Swaps at the interface of a minibinder for a DUF1667 domain-containing protein

The target is a DUF1667 domain-containing protein from Eubacteriales.
Target sequence: MSGLNTSLTCILCPMSCVLELTVEDGRVIQLSGNNCKLGPTYAEKEMINPTRTLTTTVEIEGARIARLPVKTQGEIPKSMILECIRDIGRIKVKAPIRRGEVVLENVAGTGINVIATRDLS
Starting design, a 67-residue minibinder: SRIRDEAEAMLEVVEGIDSEDAEALAEILKNFLELVDDFEDDEDAEVLEKALENLRELYDDIIKENS

Predicted structure:
């Protein structure tokens, strides 16, 4: 029920420390086995819920081209990326659109907005 | 995969086009290729295929404008 126990080899230095971790809700809540200060940071990045920016397109009416380039205004949990693509895929906007204009708020419930990356008229 | 192959082919072409639209699509294709690597099972394929169709639509418009 509580966190997942696992081990991970730290690759930040030649020591190759074997870290023993407990991960709960995408967070490292226990760590041992490190021989340097960088081990805890390394483990947290490898074990936390990875995030990334999503760039894609939405349909646009009344512009010279049919698709408007957009991006998330921040990083999205990797586990939510496909749901974000689905939500963004349902959006249709009308020209003109300015770079930076929000085309979708709170994509897939992430609290992250989707914005235009190009002016289109 | 077929999705990866098509996206890579489009990226190669648009990287050779000197326009802001092609530059924007190139960045989207690079991001998309990372997604394809992350989500290559059958349940993800439908979402990725639809996304690819949308990218192809933008690609076709860019090719038309630069021909």
């Amino acid at each position: 029920m509580s966190g997942l126990n696992t081990s991970l080899t730290c690759i930040l230095c030649p020591m190759s420390c074997v870290l023993e971790l407990t991960v709960e809700d995408g967070r490292v809540i226990q760590l041992s086995g490190n021989n340097c200060k960088l081990g805890p940071t390394y483990a947290e990045k490898e074990m936390i819920n990875p995030t990334r920016t999503l760039t894609t397109t939405v349909e646009i009416e009344g512009a010279r081209i049919a698709r408007l380039p957009v991006k998330t205004q921040g990083e999205i949990p990797k586990s939510m990326i496909l749901e974000c693509i689905r939500d963004i895929g349902r959006i249709k906007v009308k020209a003109p659109i300015r770079r930076g204009e929000v085309v979708l708020e709170n994509v897939a419930g992430t609290g992250i907005n989707v914005i235009a990356t190009r002016d289109l008229s | 995969s077929r999705i990866r192959d098509e996206a890579e082919a489009m990226l190669e072409v648009v990287e050779g086009i000197d326009s802001e639209d092609a530059e924007a699509l190139a960045e989207i294709l690079k991001n998309f290729l990372e997604l394809v690597d992350d989500f290559e099972d059958d349940e993800d394929a439908e979402v990725l295929e639809k996304a690819l169709e949308n990218l192809r639509e933008l690609y076709d418009d860019i090719i038309k404008e630069n021909s």
The structures here are computed, not measured, and the effect of each swap is inferred from how a structure prediction model scores the interface.

1. The first design carries one swap, D5R, on helix 1 of the binder. D5 has no steady contact with the target. What happens when its negative charge becomes a positive one?
Result: The swap is predicted to be tolerated, scoring about level with the start. R5 finds no steady target contact either, which probably explains the small effect. The starting design remains the best so far.

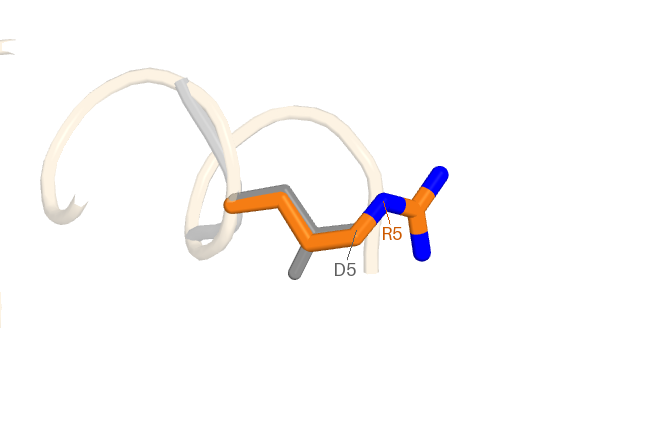
Close-up of D5R, with the old side chain in gray and the new one in orange; no target residue is close enough to be drawn. Each close-up shows one of several predicted models, with close polar atoms joined by dashes; some don't hold up in repeat predictions, and the text doesn't count them.

2. Next come four swaps together, D38Y/V47L/L48A/D61E. On helix 2, D38 forms a salt bridge with the target's R52 and lies against its K78. On helix 3, V47 rests on the target's I85 and R86, L48 only grazes L82, and D61 touches I65 and hydrogen-bonds through its side chain to the backbone of A66. Can all four change at once?
Result: This design is far inferior by the score, and the start is kept. The model does not place it confidently enough for new contacts to be read. One likely factor is that D38Y removes a negative charge facing two positive target residues, but the four swaps cannot be separated.

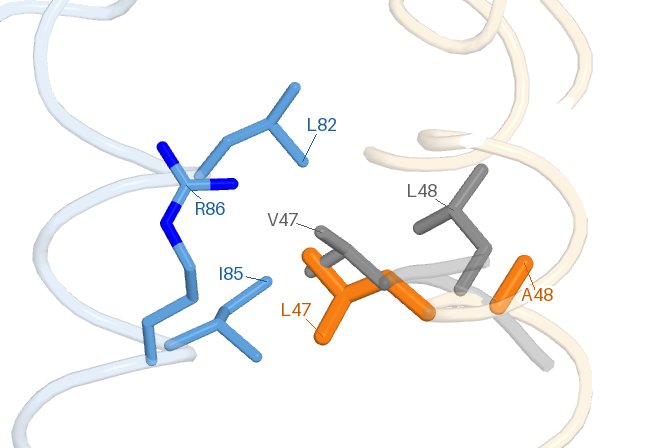
Close-up of V47L and L48A, with the target's L82, I85 and R86.

3. Now I28Q/N31S/D38N/L48K is tried on the starting design. I28, on helix 2, sits against the target's T55, T56 and P69. N31 hydrogen-bonds through its side chain to the backbone of T53 and T55, and also touches T55. D38 and L48 have the contacts described above. Will more polar side chains serve here?
Result: The combination is predicted to be strongly damaging and is not carried forward. Its contacts cannot be read with confidence. I28Q puts a polar group where a greasy one sat, which may contribute, though no single swap can be blamed.

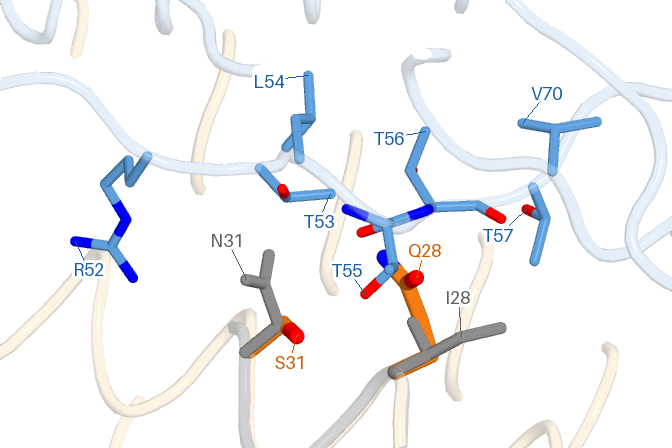
Close-up of I28Q and N31S, laid onto the earlier design's pose, with the target's R52, T53, L54, T55, T56, T57 and V70.

4. A gentler swap, I28L, is made alone on the starting design. I28 still faces the target's T55, T56 and P69, and leucine is just as greasy and has the same number of atoms. Is that enough?
Result: By the model, this design is much less likely to bind, so I28 stays. No reliable contacts are available for L28. Since greasiness and size hardly change, the shape of the side chain probably matters here.

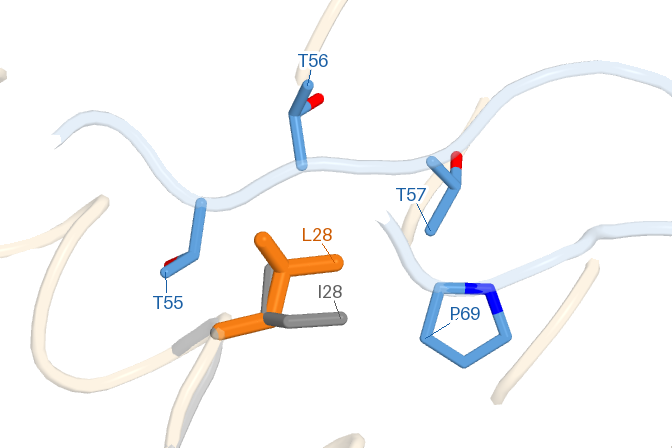
Close-up of I28L, laid onto the earlier design's pose, with the target's T55, T56, T57 and P69.

5. The pair E27K/F39L changes two helix 2 residues of the starting design. E27 just brushes the target's T55, while F39 lies against K78, I81 and L82. Can F39 lose its ring while E27 reverses its charge?
Result: The pair is far inferior by the score, and the start remains the best design so far. The new contacts are too uncertain to read. Leucine offers less surface than phenylalanine to the target's I81 and L82, a plausible cause, but E27K may share the blame.

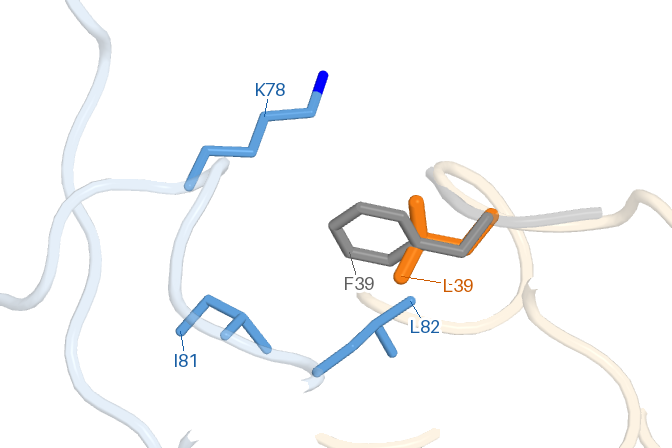
Close-up of F39L, laid onto the earlier design's pose, with the target's K78, I81 and L82.

6. D38E is made alone on the starting design. D38 bridges to the target's R52 and touches K78. Glutamate keeps the charge and adds length. Does the extra reach matter?
Result: The swap is predicted to be advantageous, and D38E is carried forward. E38 keeps both contacts, while nearby D42 replaces D44 in touching the target's L82. The longer side chain may suit the two positive residues better, though the contacts themselves barely show why.

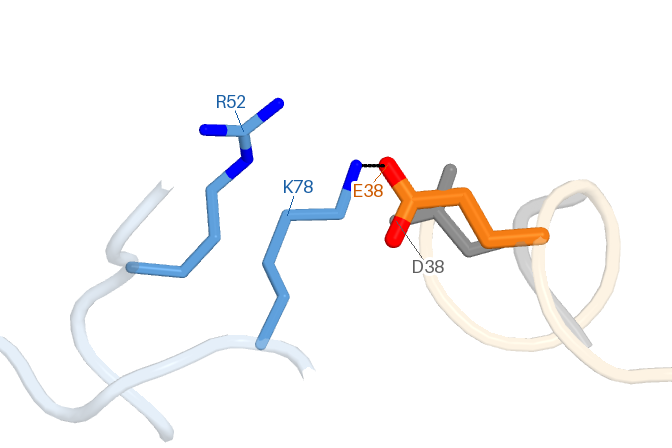
Close-up of D38E, with the target's R52 and K78.

7. D61I is made alone on the best design so far. D61, on helix 3, touches the target's I65 and hydrogen-bonds through its side chain to the backbone of A66. Would a greasy residue do better beside I65?
Result: It is predicted to be strongly damaging, and D61 is kept. I61 still rests on I65, but the hydrogen bond to A66 is gone, as are the contacts of D42 with L82 and of E57 with A66. Isoleucine's side chain cannot hydrogen-bond, which is the likeliest reason for the drop.

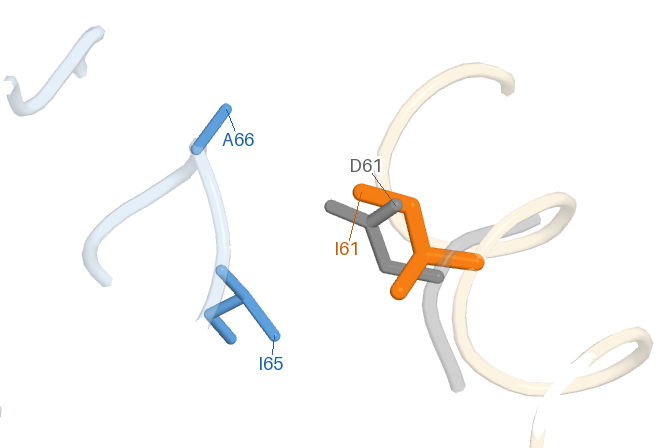
Close-up of D61I, with the target's I65 and A66.

8. Four swaps, E27L/I28A/N31E/E65K, go onto the best design so far. E27 grazes the target's T55, I28 sits on T55, T56 and P69, and N31 hydrogen-bonds to the backbone of T53 and T55. On helix 3, E65 forms a salt bridge with R64. What does the group do?
Result: The design is far less likely to bind, by the model, and none of the swaps is kept. No trustworthy contacts can be listed. E65K sets a positive charge near the target's positive R64, one plausible problem among four untangled swaps.

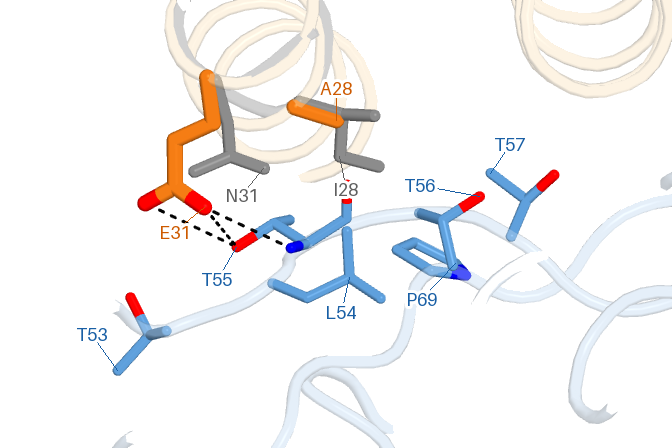
Close-up of N31E and I28A, with the target's T53, L54, T55, T56, T57 and P69.

9. L35T/E38D/F39L/V47L is tried on the best design so far, with E38D undoing the swap carried from design 6. L35, on helix 2, lies against the target's I81. E38 bridges to R52 and touches K78, F39 covers K78, I81 and L82, and V47 meets I85 and R86. Can this stretch be reworked?
Result: The group is far inferior by the score, and the best design so far is unchanged. The pose is too uncertain to give contacts. L35T offers a smaller, more polar side chain to the target's I81, which may hurt, but the group hides each swap's share.

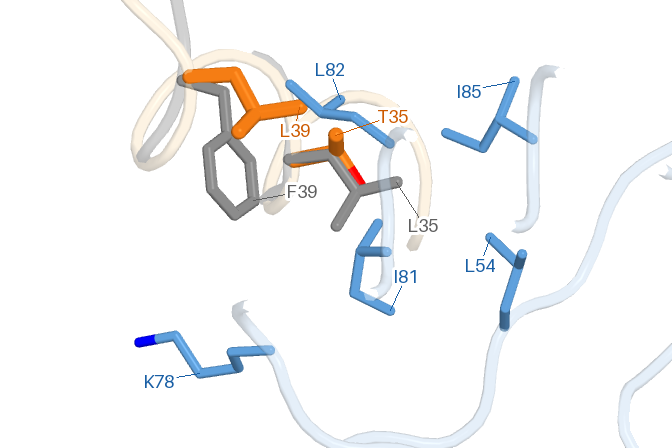
Close-up of F39L and L35T, laid onto the earlier design's pose, with the target's L54, K78, I81, L82 and I85.

10. E27Q is made alone on the best design so far. E27 only brushes the target's T55, and glutamine keeps nearly the same size without the charge. Does so small a change register?
Result: It does: the swap is predicted to be damaging, and E27 stays. Q27 brushes T55 just as before, and V47 even gains contact with the target's L82. The contacts do not explain the drop.

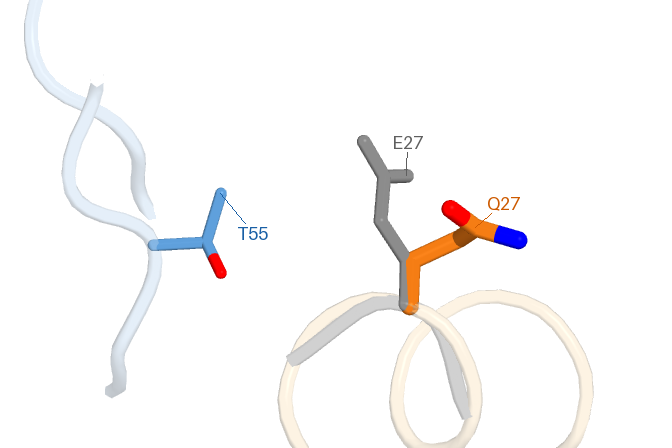
Close-up of E27Q, with the target's T55.

11. D21K/D42E/E57K/E65H is tried on the best design so far. D21, on helix 2, forms salt bridges with the target's R64 and R118. D42, in the loop, touches L82. On helix 3, E57 bridges to R67 and also touches A66, and E65 bridges to R64. What if several of these charges change?
Result: The design is predicted to be strongly damaged, and it is set aside. Its contacts cannot be read with confidence. D21K and E57K place positive charges opposite target arginines, so repulsion is a likely cause, although the four swaps were not tested apart.

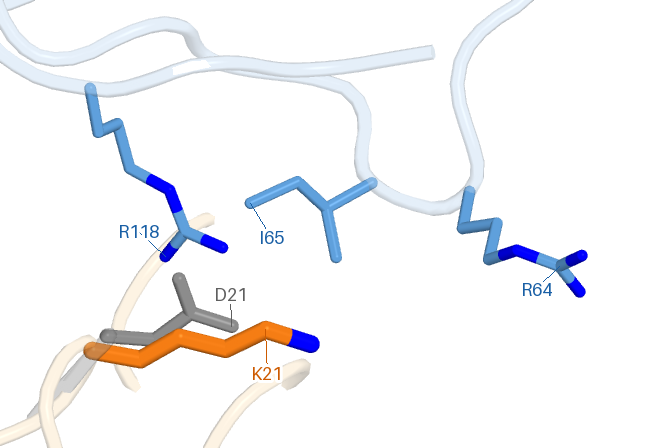
Close-up of D21K, with the target's R64, I65 and R118.

12. A24D/N54D is made on the best design so far. A24, on helix 2, lies against the target's P69 and R118. N54, on helix 3, hydrogen-bonds to R67 and rests on it. Do two new negative charges help?
Result: The pair is superior by the score, and both swaps are carried forward. D24 keeps its contacts and adds a salt bridge with R118, and D54 forms one with R67. D21 loses its bridge to R118, and the binder's K50 now sits near R67 with the same charge. Pairing acids with arginines probably accounts for the gain, but the swaps' shares are unknown.

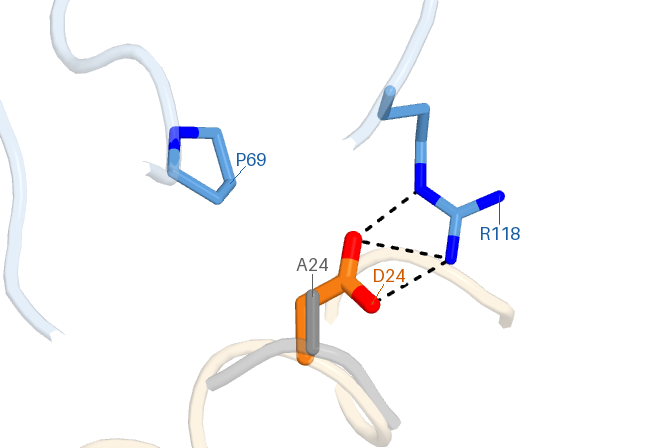
Close-up of A24D, with the target's P69 and R118.

13. N31M/D44N/L55H/E65L is made on the best design so far. N31 hydrogen-bonds to the backbone of the target's T53 and T55. D44, in the loop, bridges to R86. On helix 3, L55 grazes T57 and E65 bridges to R64. Can these contacts be traded for others?
Result: This design is more likely to bind, by the model, and all four swaps are carried forward. M31 now rests on the target's R52, T53 and L54. N44 grazes L82 and R86, H55 grazes T56 and T57, and L65 grazes R64 and I65, while L58 gains contact with I65. Added greasy contact may outweigh the lost polar bonds, but no swap can be credited by itself.

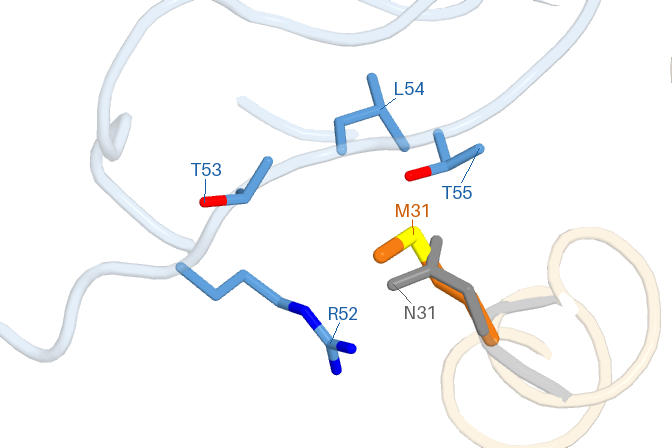
Close-up of N31M, with the target's R52, T53, L54 and T55.

14. A51Q is made alone on the best design so far. A51, on helix 3, only grazes the target's I85. Is there use for a longer, polar side chain?
Result: It is tolerated, by the model, with a score about the same, and A51 is kept. Q51 hydrogen-bonds to T56 and rests on I85, and N44 gains contact with L82. Against that, D42 and V47 lose contact with L82, and E46 loses a salt bridge with R86. The gains and losses may roughly cancel.

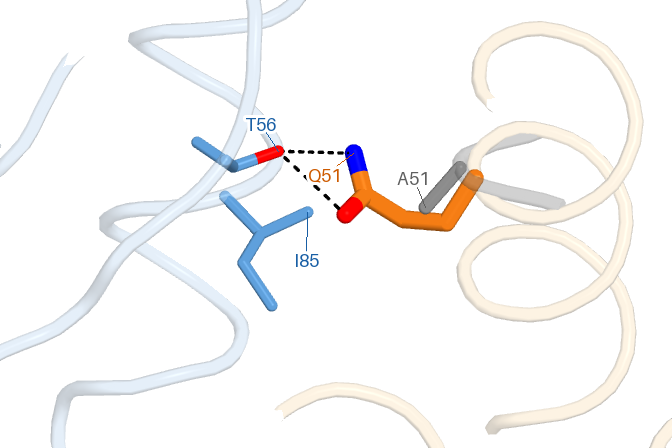
Close-up of A51Q, with the target's T56 and I85.

15. D21E/D54I/L58A/D61Y is tried on the best design so far. D21 bridges to the target's R64, D54 bridges to R67 and rests on it, L58 touches I65 and R67, and D61 touches I65 and hydrogen-bonds to the backbone of A66. How much of this can change?
Result: The design is far inferior by the score and is not kept. E21 holds its salt bridge, but I54 merely grazes T57, R67 and G89, A58 loses I65, and Y61 hydrogen-bonds to the backbone of R64 instead of A66. Further off, I28 loses P69 and E46 loses its bridge to R86. D54I removes a charge that faced R67, a likely part of the cause, with the rest unresolved.

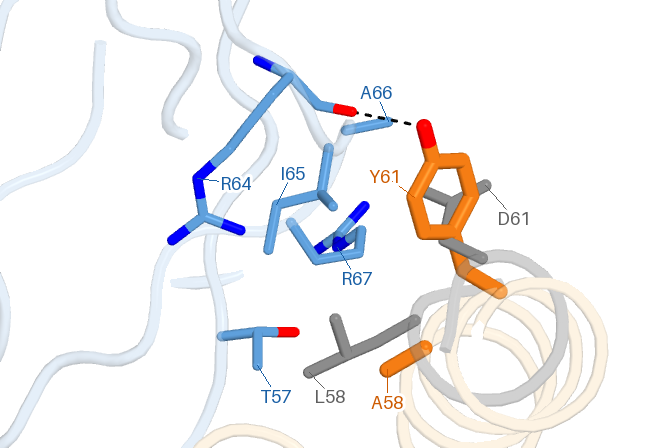
Close-up of D61Y and L58A, with the target's T57, R64, I65, A66 and R67.

16. M31N, made alone on the best design so far, restores the asparagine at 31. M31 rests on the target's R52, T53 and L54. Does the score depend on it?
Result: Hardly: the swap is predicted to be tolerated, about level, and M31 is kept. N31 again hydrogen-bonds to the backbone of T53 and T55. Elsewhere small contacts shift, and E46 loses its salt bridge with R86. Greasy contact and hydrogen bonding may be worth about the same here, so design 13's gain probably did not rest on N31M alone.

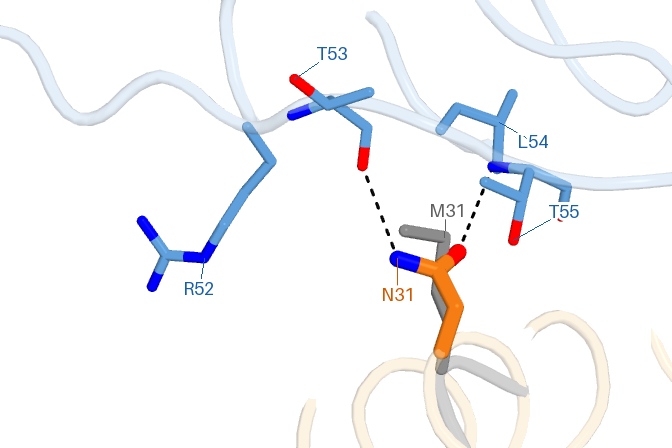
Close-up of M31N, with the target's R52, T53, L54 and T55.

17. E27I is made alone on the best design so far. E27 just brushes the target's T55. Can a greasy residue stand in for the acid?
Result: It is tolerated, by the model, with no real change in score, and E27 is kept. I27 brushes T55 too. Since this swap also removes the charge, charge loss alone does not explain why E27Q was inferior in the earlier design.

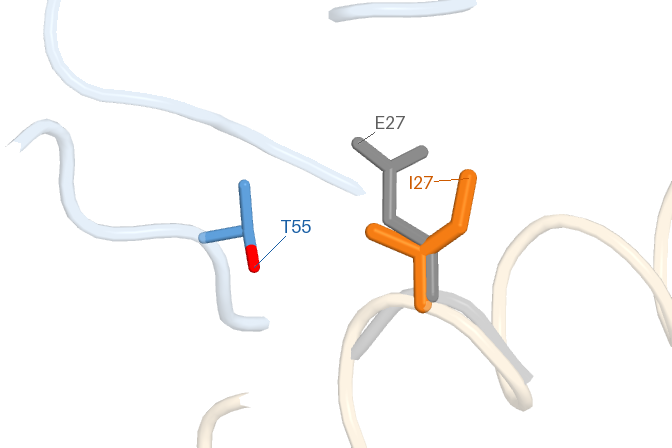
Close-up of E27I, with the target's T55.

The best design overall is the one from paragraph 13. It carries D38E/A24D/N54D/N31M/D44N/L55H/E65L and is far superior to the start by the score.
Best design: SRIRDEAEAMLEVVEGIDSEDAEDLAEILKMFLELVDEFEDDENAEVLEKALEDHRELYDDIIKLNS

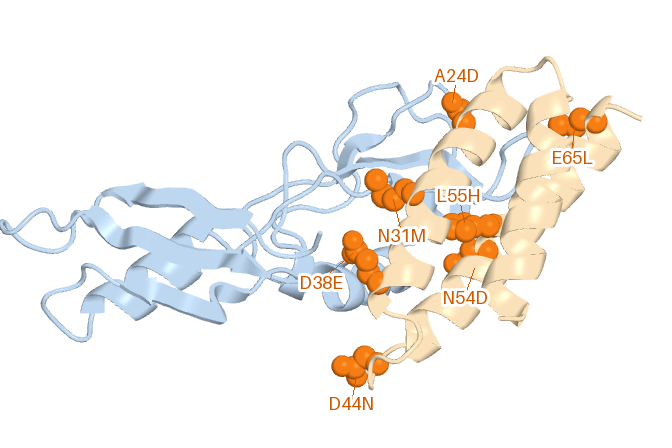
The whole final complex, with the target in pale blue, the binder in pale orange and the side chains that differ from the start as orange spheres.

What this target wants from a binder

The predictions favor a binder with two faces of contact, on helices 2 and 3, that mix acids with a few well-fitted greasy residues.

The acids answer the target's many positive charges. In the best design, E20 and D24 pair with R118, D21 with R64, E34 with R52, E38 with K78, E46 with R86, and D54 and E57 with R67. At position 38, glutamate is favored over aspartate. Lysine at 21 or 57 is best avoided, though it was tried only within a losing group.

The greasy contacts come from I28 against T55, T56 and P69, from L35 and F39 against I81, with F39 also reaching L82, and from V47 and L58 on helix 3. Position 28 looks the strictest: even leucine alone is predicted to be strongly damaging. Changes at 35, 39, 47 and 58 appeared only in losing groups, so keeping those residues is prudent rather than proven.

D61 should stay. Isoleucine there scores far worse alone, and glutamate and tyrosine did so in groups, which fits a need for the hydrogen bond to the backbone of A66.

Other positions are more forgiving. Arginine at 5, glutamine at 51 and either asparagine or methionine at 31 score about the same. Position 27 accepts isoleucine but not glutamine, for reasons the contacts leave open, and the two were tested in different designs.